# Editing a nanobody against a glycine cleavage system transcriptional repressor

The target is the glycine cleavage system transcriptional repressor from Halieaceae, possibly a single domain of it.

Target sequence: MQKAIVVSFIAEDRPGIVERLAAVVAEHGGNWEDARLSQLGGKFAGLALVNLPIAAEAALRDAIAGLAEEAIDCTVTDAGEMPAQQGELLTLALVGPDRPGIIHEVTRALRGAGLNLSRLESTVKSAPMSAEPLFHATLEARAPAATDRTTLEQELDRIAEAMGLEIDLLQRD

Starting nanobody, numbered sequentially rather than by an antibody scheme: QVQLQESGGGLVQPGGSLRLSCAASGTTRSLGWMGWYRQAPGKERELVASINRGDDIKYAESVEGRFTISRDNVKNTLYLQMNSLKPEDTAMYYCRDYLYESWGQGTQVTVSS

Predicted structure:
């Protein structure tokens, strides 16, 4: 009998973190499937979906916990069910002067419209000809067919006006 | 993505004027935060002027008072009116969309006797 677990981890960025975690997974009969990993802020961190025999679960969990001795902080949870159907993929792009609260306001609007956020990338970089930091972000979310696009667009426009942002909502499949 | 096409460059004598245009396509939304940049031979690309969606405008010190940036949201076109041109203004001029970080192909402005 097989089951799936999600392993989240974080460590100081250094060579070999993924190799070490992957070795532990393989040594216990686990199969490394989907993963989302990134270097950010001097750290390396992410999530990996692992499929394994139920009989091996206790030993694998113990081995993963033991990675703390190598300064790799891990958490293991049982995998959840994925929805059987997903709506259209929407992409939201934004830019503006860096200021607190941008992600909070934008994601609140997405949640209020019923969108399920699946990916977010952001960065702060200097504007040309000034020292002013600019916040850039791209968000991906799935929109149910019943999504009120007009109300969402109005709320995003309100946020853009209030915070001095440029926001564009793109439709993608 | 947005596609940007500059036009209006050319050869002009010192003291003359040119109007550059940047037409945007590949989107139905109005132009937002946009800029004009230029790059002279042997120099780095530099910002000339920018305008955000709220019509806040910034100019490089070297062109302030001589150049005017504007936008026509009906035509989805960005403009740069360049007056009192000097040989130092000779450069390839580029249009930029800050949201998509897109550049146009450029239009050459040459100011010489």
């Amino acid at each position: 009998m097989q089951k799936a677990i999600v392993v989240s981890f974080i460590a100081e960025d250094r060579p070999g973190i993924v190799e070490r975690l992957a070795a532990v997974v393989a040594e216990h009969g686990g199969n490394w499937e989907d993963a989302r990993l990134s270097q950010l802020g001097g750290k390396f961190a992410g999530l990996a979906l692992v499929n394994l025999p139920i009989a091996a679960e206790a030993a694998l969990r113990d081995a993963i916990a033991g990675l703390a001795e190598e300064a790799i902080d891990c958490t293991v949870t049982d995998a959840g069910e994925m929805p059987a159907q997903q709506g259209e993929l929407l992409t939201l792009a934004l830019v503006g002067p860096d200021r607190p609260g941008i992600i909070h306001e934008v994601t609140r609007a997405l949640r209020g419209a019923g969108l399920n956020l699946s990916r977010l990338e952001s960065t702060v970089k200097s504007a040309p000809m000034s020292a002013e930091p600019l916040f850039h972000a791209t968000l991906e979310a799935r929109a149910p067919a019943a999504t009120d696009r007009t109300t969402l667009e109005q709320e995003l426009d309100r946020i853009a006006e209030a915070m001095g942002l440029e926001i564009d909502l793109l439709q993608r499949d | 993505q947005v596609q940007l096409q500059e036009s209006g460059g050319g050869l002009v004598q010192p003291g003359g004027s040119l109007r550059l245009s940047c037409a945007a396509s590949g989107t139905t939304r109005s132009l937002g935060w946009m800029g004009w940049y230029r790059q002279a031979p042997g120099k780095e690309r530099e910002l000339v002027a920018s305008i955000n969606r709220g019509d806040d405008i910034k100019y490089a010190e070297s062109v302030e008072g001589r150049f005017t940036i504007s936008r026509d949201n009906v035509k989805n076109t960005l403009y740069l009116q360049m007056n009192s041109l000097k040989p130092e203004d000779t450069a390839m001029y580029y249009c930029r969309d800050y949201l998509y970080e897109s550049w146009g192909q450029g239009t050459q402005v040459t100011v010489s006797s």

All structures and binding outcomes here come from computation, not experiment.

## 1. Glu101Tyr

Glu101, in the nanobody's CDR3 loop, forms a salt bridge with target Lys125 and rests against target His136. Per the model, binding after Glu101Tyr falls relative to the template, meaning the best design so far. The mutant has no reliable placement, so we can only infer that the lost charge pair matters.

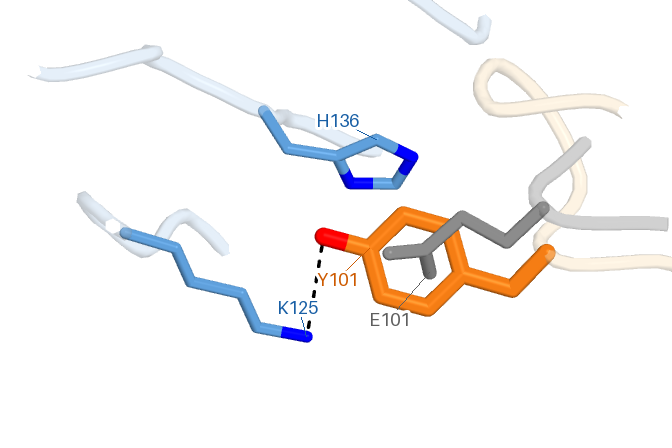
Glu101Tyr, with the old side chain gray, the new one orange, and target Lys125 and His136 blue. In every panel, a dashed line is a polar contact in that particular model; the description keeps to bonds found in a majority of the models.

## 2. Leu99Val

Leu99 in CDR3 lies across target strand residues Ala93, Leu94, Val95, Glu166 and Asp168. Put simply, Leu99Val is predicted to make the nanobody stick less tightly. No dependable pose emerges. Valine is also hydrophobic, but may be too short to span this patch.

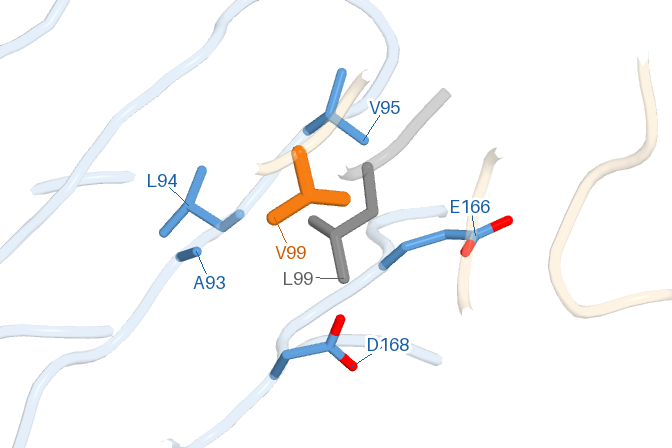
Leu99Val with target Ala93, Leu94, Val95, Glu166 and Asp168.

## 3. Leu31Ile

Leu31 in CDR1 makes no lasting contact with the target. For the Leu31Ile mutant, the modelled interface binds better, and this becomes the template. Isoleucine makes no lasting contact either, so the contacts do not explain the gain.

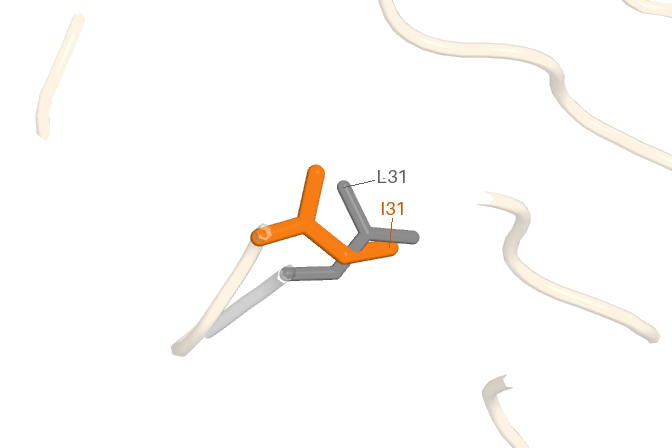
Leu31Ile, with no target residue near enough to draw.

## 4. Asp56Glu

Asp56 in CDR2 has no consistent partner on the target. The edit under evaluation is Asp56Glu, and the mutant is predicted to bind about as tightly as the template. The longer acid also finds no partner, and the template keeps aspartate.

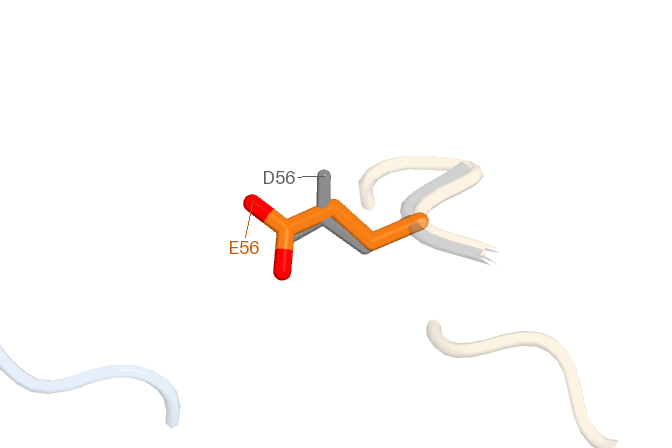
Asp56Glu, with no target residue within drawing range.

## 5. Glu101Leu

Glu101Leu puts a hydrophobic side chain where glutamate meets target Lys125 and His136. Per the model, binding drops far below the template's, and the nanobody cannot be placed with confidence. Since an aromatic and an aliphatic replacement both lose, the negative charge is probably what counts.

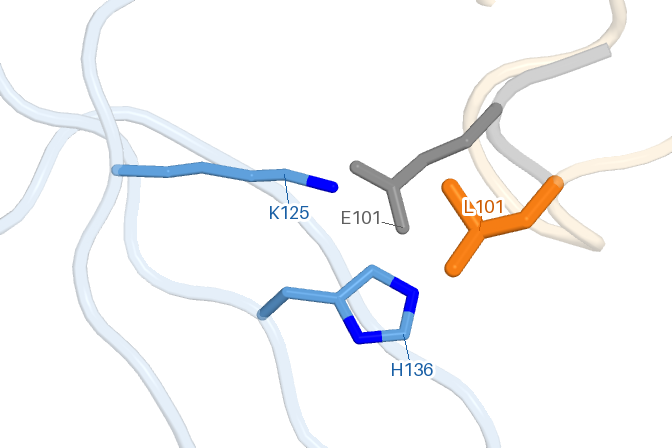
Glu101Leu beside target Lys125 and His136.

## 6. Thr27Lys and Trp33Met

In CDR1, Thr27 has no regular target contact, while Trp33 covers target Val95, Gly96, Pro97, Leu134 and Glu166. Together, Thr27Lys and Trp33Met are predicted to make the nanobody stick far more tightly, and both enter the template.

Lys27 forms a salt bridge with target Glu166. Met33 hydrogen bonds to that glutamate through the backbone and still covers the rest of tryptophan's patch. Nanobody Arg29 and Arg53 give up their bridges to target Glu166, with Arg29 gaining one to target Asp157. Nanobody Thr28 gains hydrogen bonds to target Asp168 and the backbone of target Leu169. Lysine may free its neighbours for other partners, but this mutant alone cannot divide the credit between the edits.

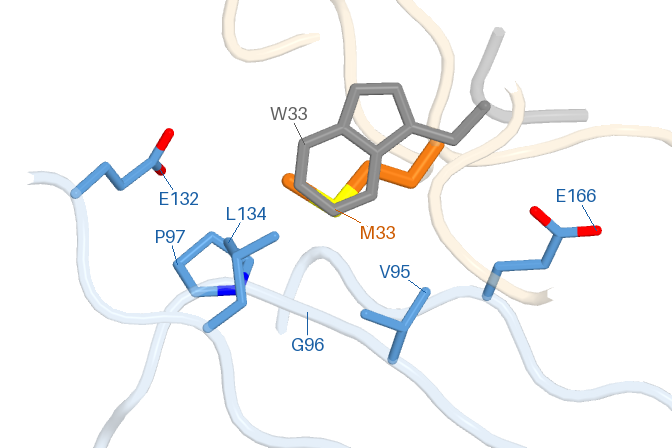
Trp33Met among target Val95, Gly96, Pro97, Glu132, Leu134 and Glu166.

## 7. Tyr98Ile

Tyr98 in CDR3 nestles against target Val95, Pro128 and Leu134. For the Tyr98Ile mutant, the interface is computed to bind far worse. No trustworthy pose is available to inspect, but a smaller, branched side chain plausibly cannot replace the ring's broad surface.

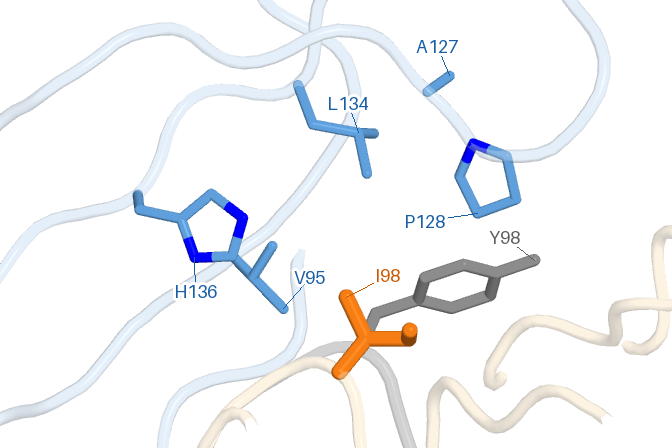
Tyr98Ile with target Val95, Ala127, Pro128, Leu134 and His136.

## 8. Lys27Ser and Thr28Tyr

Lys27 pairs with target Glu166, and Thr28 hydrogen bonds to the target's Asp168 and Leu169 backbone. With Lys27Ser and Thr28Tyr under evaluation, the result is a far looser predicted binder than the template.

Ser27 only grazes target Asp168 and Leu170, and Tyr28 hardly meets that aspartate. Nanobody Arg29, Gly32 and Asn52 also lose contacts. CDR1's polar network seems to unravel, though either edit could be responsible.

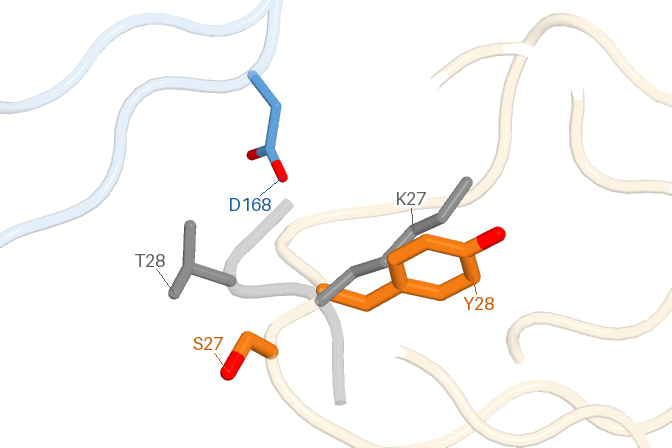
Lys27Ser and Thr28Tyr near target Asp168, with the old binder laid onto the new pose.

## 9. Tyr98Arg

Tyr98Arg brings a positive charge to where the ring touches target Val95, Pro128 and Leu134. Modelled binding moves sharply downward from the template's, with no settled pose. Taken with the isoleucine result, this suggests that the nonpolar patch prefers a broad aromatic side chain.

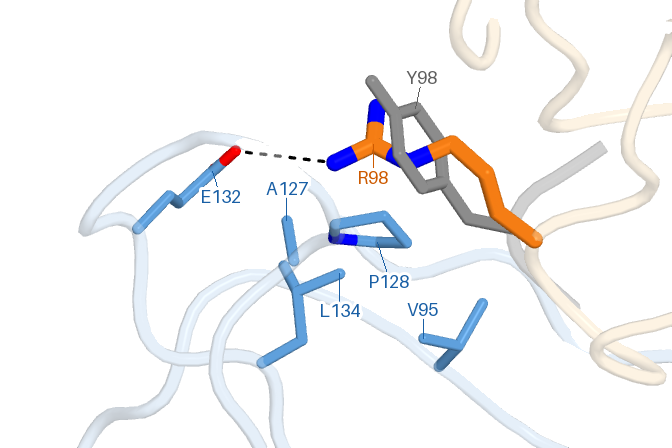
Tyr98Arg with target Val95, Ala127, Pro128, Glu132 and Leu134.

## 10. Gly32Ser

Gly32 in CDR1 makes a backbone hydrogen bond to target Glu166. Put simply, Gly32Ser loosens the predicted grip. Serine presses against that glutamate in place of the bond. Nanobody Met33, Asn52 and Arg53 lose contact with target Leu134, Gly164 and Asp157, respectively. Even a small side chain may crowd this close approach.

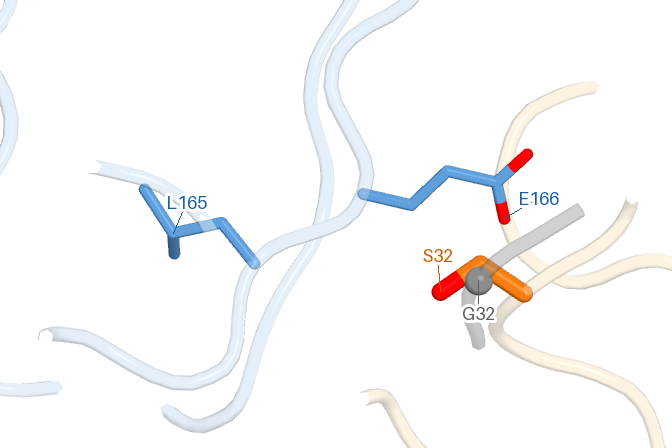
Gly32Ser beside target Leu165 and Glu166.

## 11. Gly32Leu

Gly32Leu adds a larger, nonpolar side chain where glycine bonds to target Glu166. For this mutant, the modelled interface binds worse than the template's. Leucine likewise trades the hydrogen bond for simple contact. New packing appears, including nanobody Thr28 against target Leu170, but nanobody Met33 leaves target Pro97 and Leu134. With polar and nonpolar replacements both losing, space is the likely constraint.

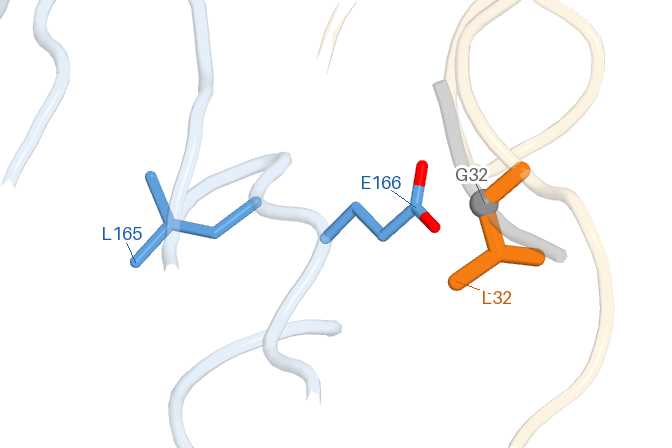
Gly32Leu beside target Leu165 and Glu166.

## 12. Lys27Thr

Lys27Thr removes the lysine that pairs with target Glu166, restoring the starting residue while keeping nanobody Met33. The resulting binder is predicted to be far looser than the template.

Thr27 merely brushes target Asp168. Nanobody Arg29 and Arg53 return to target Glu166, and nanobody Thr28 loses its hydrogen bonds. This reversal isolates position 27 and suggests that lysine supplies much of the gain in mutant 6 by organizing the surrounding polar contacts.

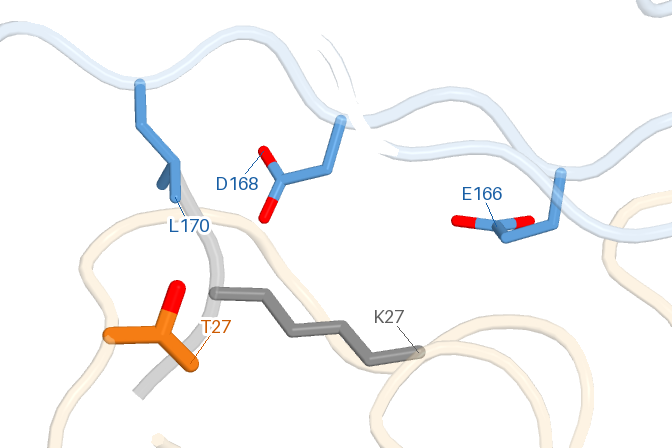
Lys27Thr with target Glu166, Asp168 and Leu170.

## 13. Tyr100Asp

Tyr100 in CDR3 leans on target Asp168 and hydrogen bonds to it. Per the model, binding after Tyr100Asp declines relative to the template. Asp100 holds no steady contact, and nanobody Thr28 loses its bond to the target's Leu169 backbone. Aspartate is probably too short, and may be repelled by the acidic surface.

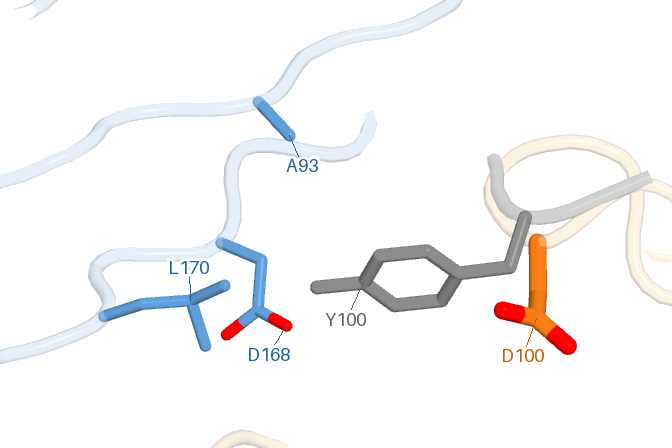
Tyr100Asp with target Ala93, Asp168 and Leu170.

## 14. Asp56Glu

Asp56 still lacks a target partner in the template, which now carries Lys27 and Met33. Here Asp56Glu is predicted to make the nanobody stick more tightly, and the edit joins the template.

Glu56 forms a salt bridge with target Arg99. Nanobody Thr28 adds a backbone hydrogen bond to target Asp168 and nanobody Asn52 meets target Pro97, although nanobody Arg53 loses its bridge to target Asp157. The same edit is neutral in mutant 4, so the intervening CDR1 edits may position the nanobody where glutamate's extra length becomes useful.

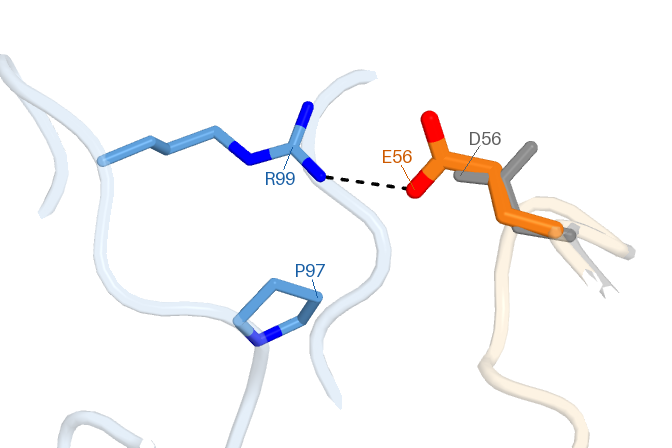
Asp56Glu with target Pro97 and Arg99.

## 15. Tyr98Ile and Leu99His

Tyr98 touches target Val95, Pro128 and Leu134, while Leu99 spans target Ala93 to Val95, Glu166 and Asp168. For the mutant combining Tyr98Ile and Leu99His, the interface is expected to bind far worse.

Ile98 scarcely reaches target Leu134. His99 hydrogen bonds to target Asp168 but leaves target Ala93 and Leu94. The nanobody shifts, bringing its Arg45 and Trp103 onto target Met129 while its Lys27 and Thr28 lose their bonds to target Glu166 and Asp168. Poorer CDR3 packing may thus dislodge CDR1. Tyr98Ile alone is already very costly on an earlier template, so histidine's share is unclear.

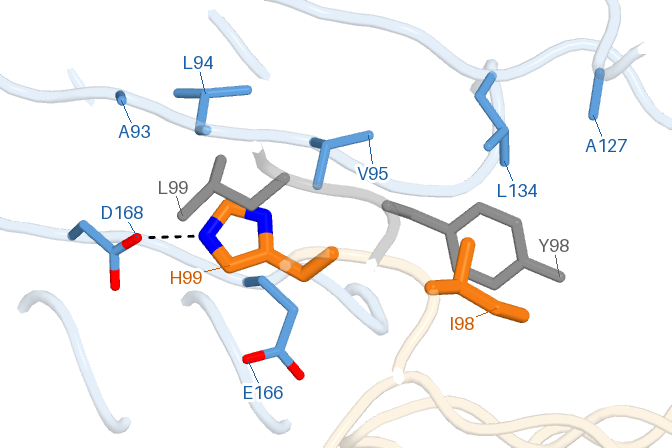
Tyr98Ile and Leu99His with target Ala93, Leu94, Val95, Ala127, Leu134, Glu166 and Asp168.

## What the predictions favor

The best design is mutant 14, which carries Thr27Lys, Leu31Ile, Trp33Met and Asp56Glu and is predicted to bind far better than the start.

Final sequence: QVQLQESGGGLVQPGGSLRLSCAASGKTRSIGMMGWYRQAPGKERELVASINRGDEIKYAESVEGRFTISRDNVKNTLYLQMNSLKPEDTAMYYCRDYLYESWGQGTQVTVSS

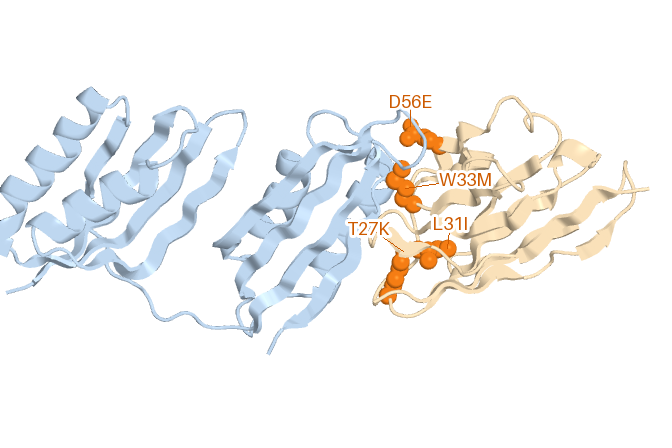
The final complex, with the target pale blue, the binder pale orange, and side chains that differ from the start as orange spheres.

Along the target's acidic strand and helix, the predictions favor positive charges and hydrogen bond donors. The clearest case is nanobody Lys27 opposite target Glu166. Nanobody Thr28 and Tyr100 bond to target Asp168, while nanobody Arg29 and Arg53, neither tested by an edit, pair with target Glu153, Asp157 and Glu161. The target's basic Lys125 and Arg99 are best met by nanobody Glu101 and Glu56, the latter helping only once CDR1 carries Lys27 and Met33.

Over the target's nonpolar patch around Val95, Pro128 and Leu134, the predictions favor the nanobody's aromatic Tyr98 and the reach of its Leu99. Its Met33 fits there too, without a demonstrated benefit of its own, and its Ile31 helps without steadily touching the target.

The nanobody edits to avoid, by these predictions, are removing the charge at 27 or 101, adding a side chain at 32, replacing the ring at 98, shortening 99, and placing an acid at 100.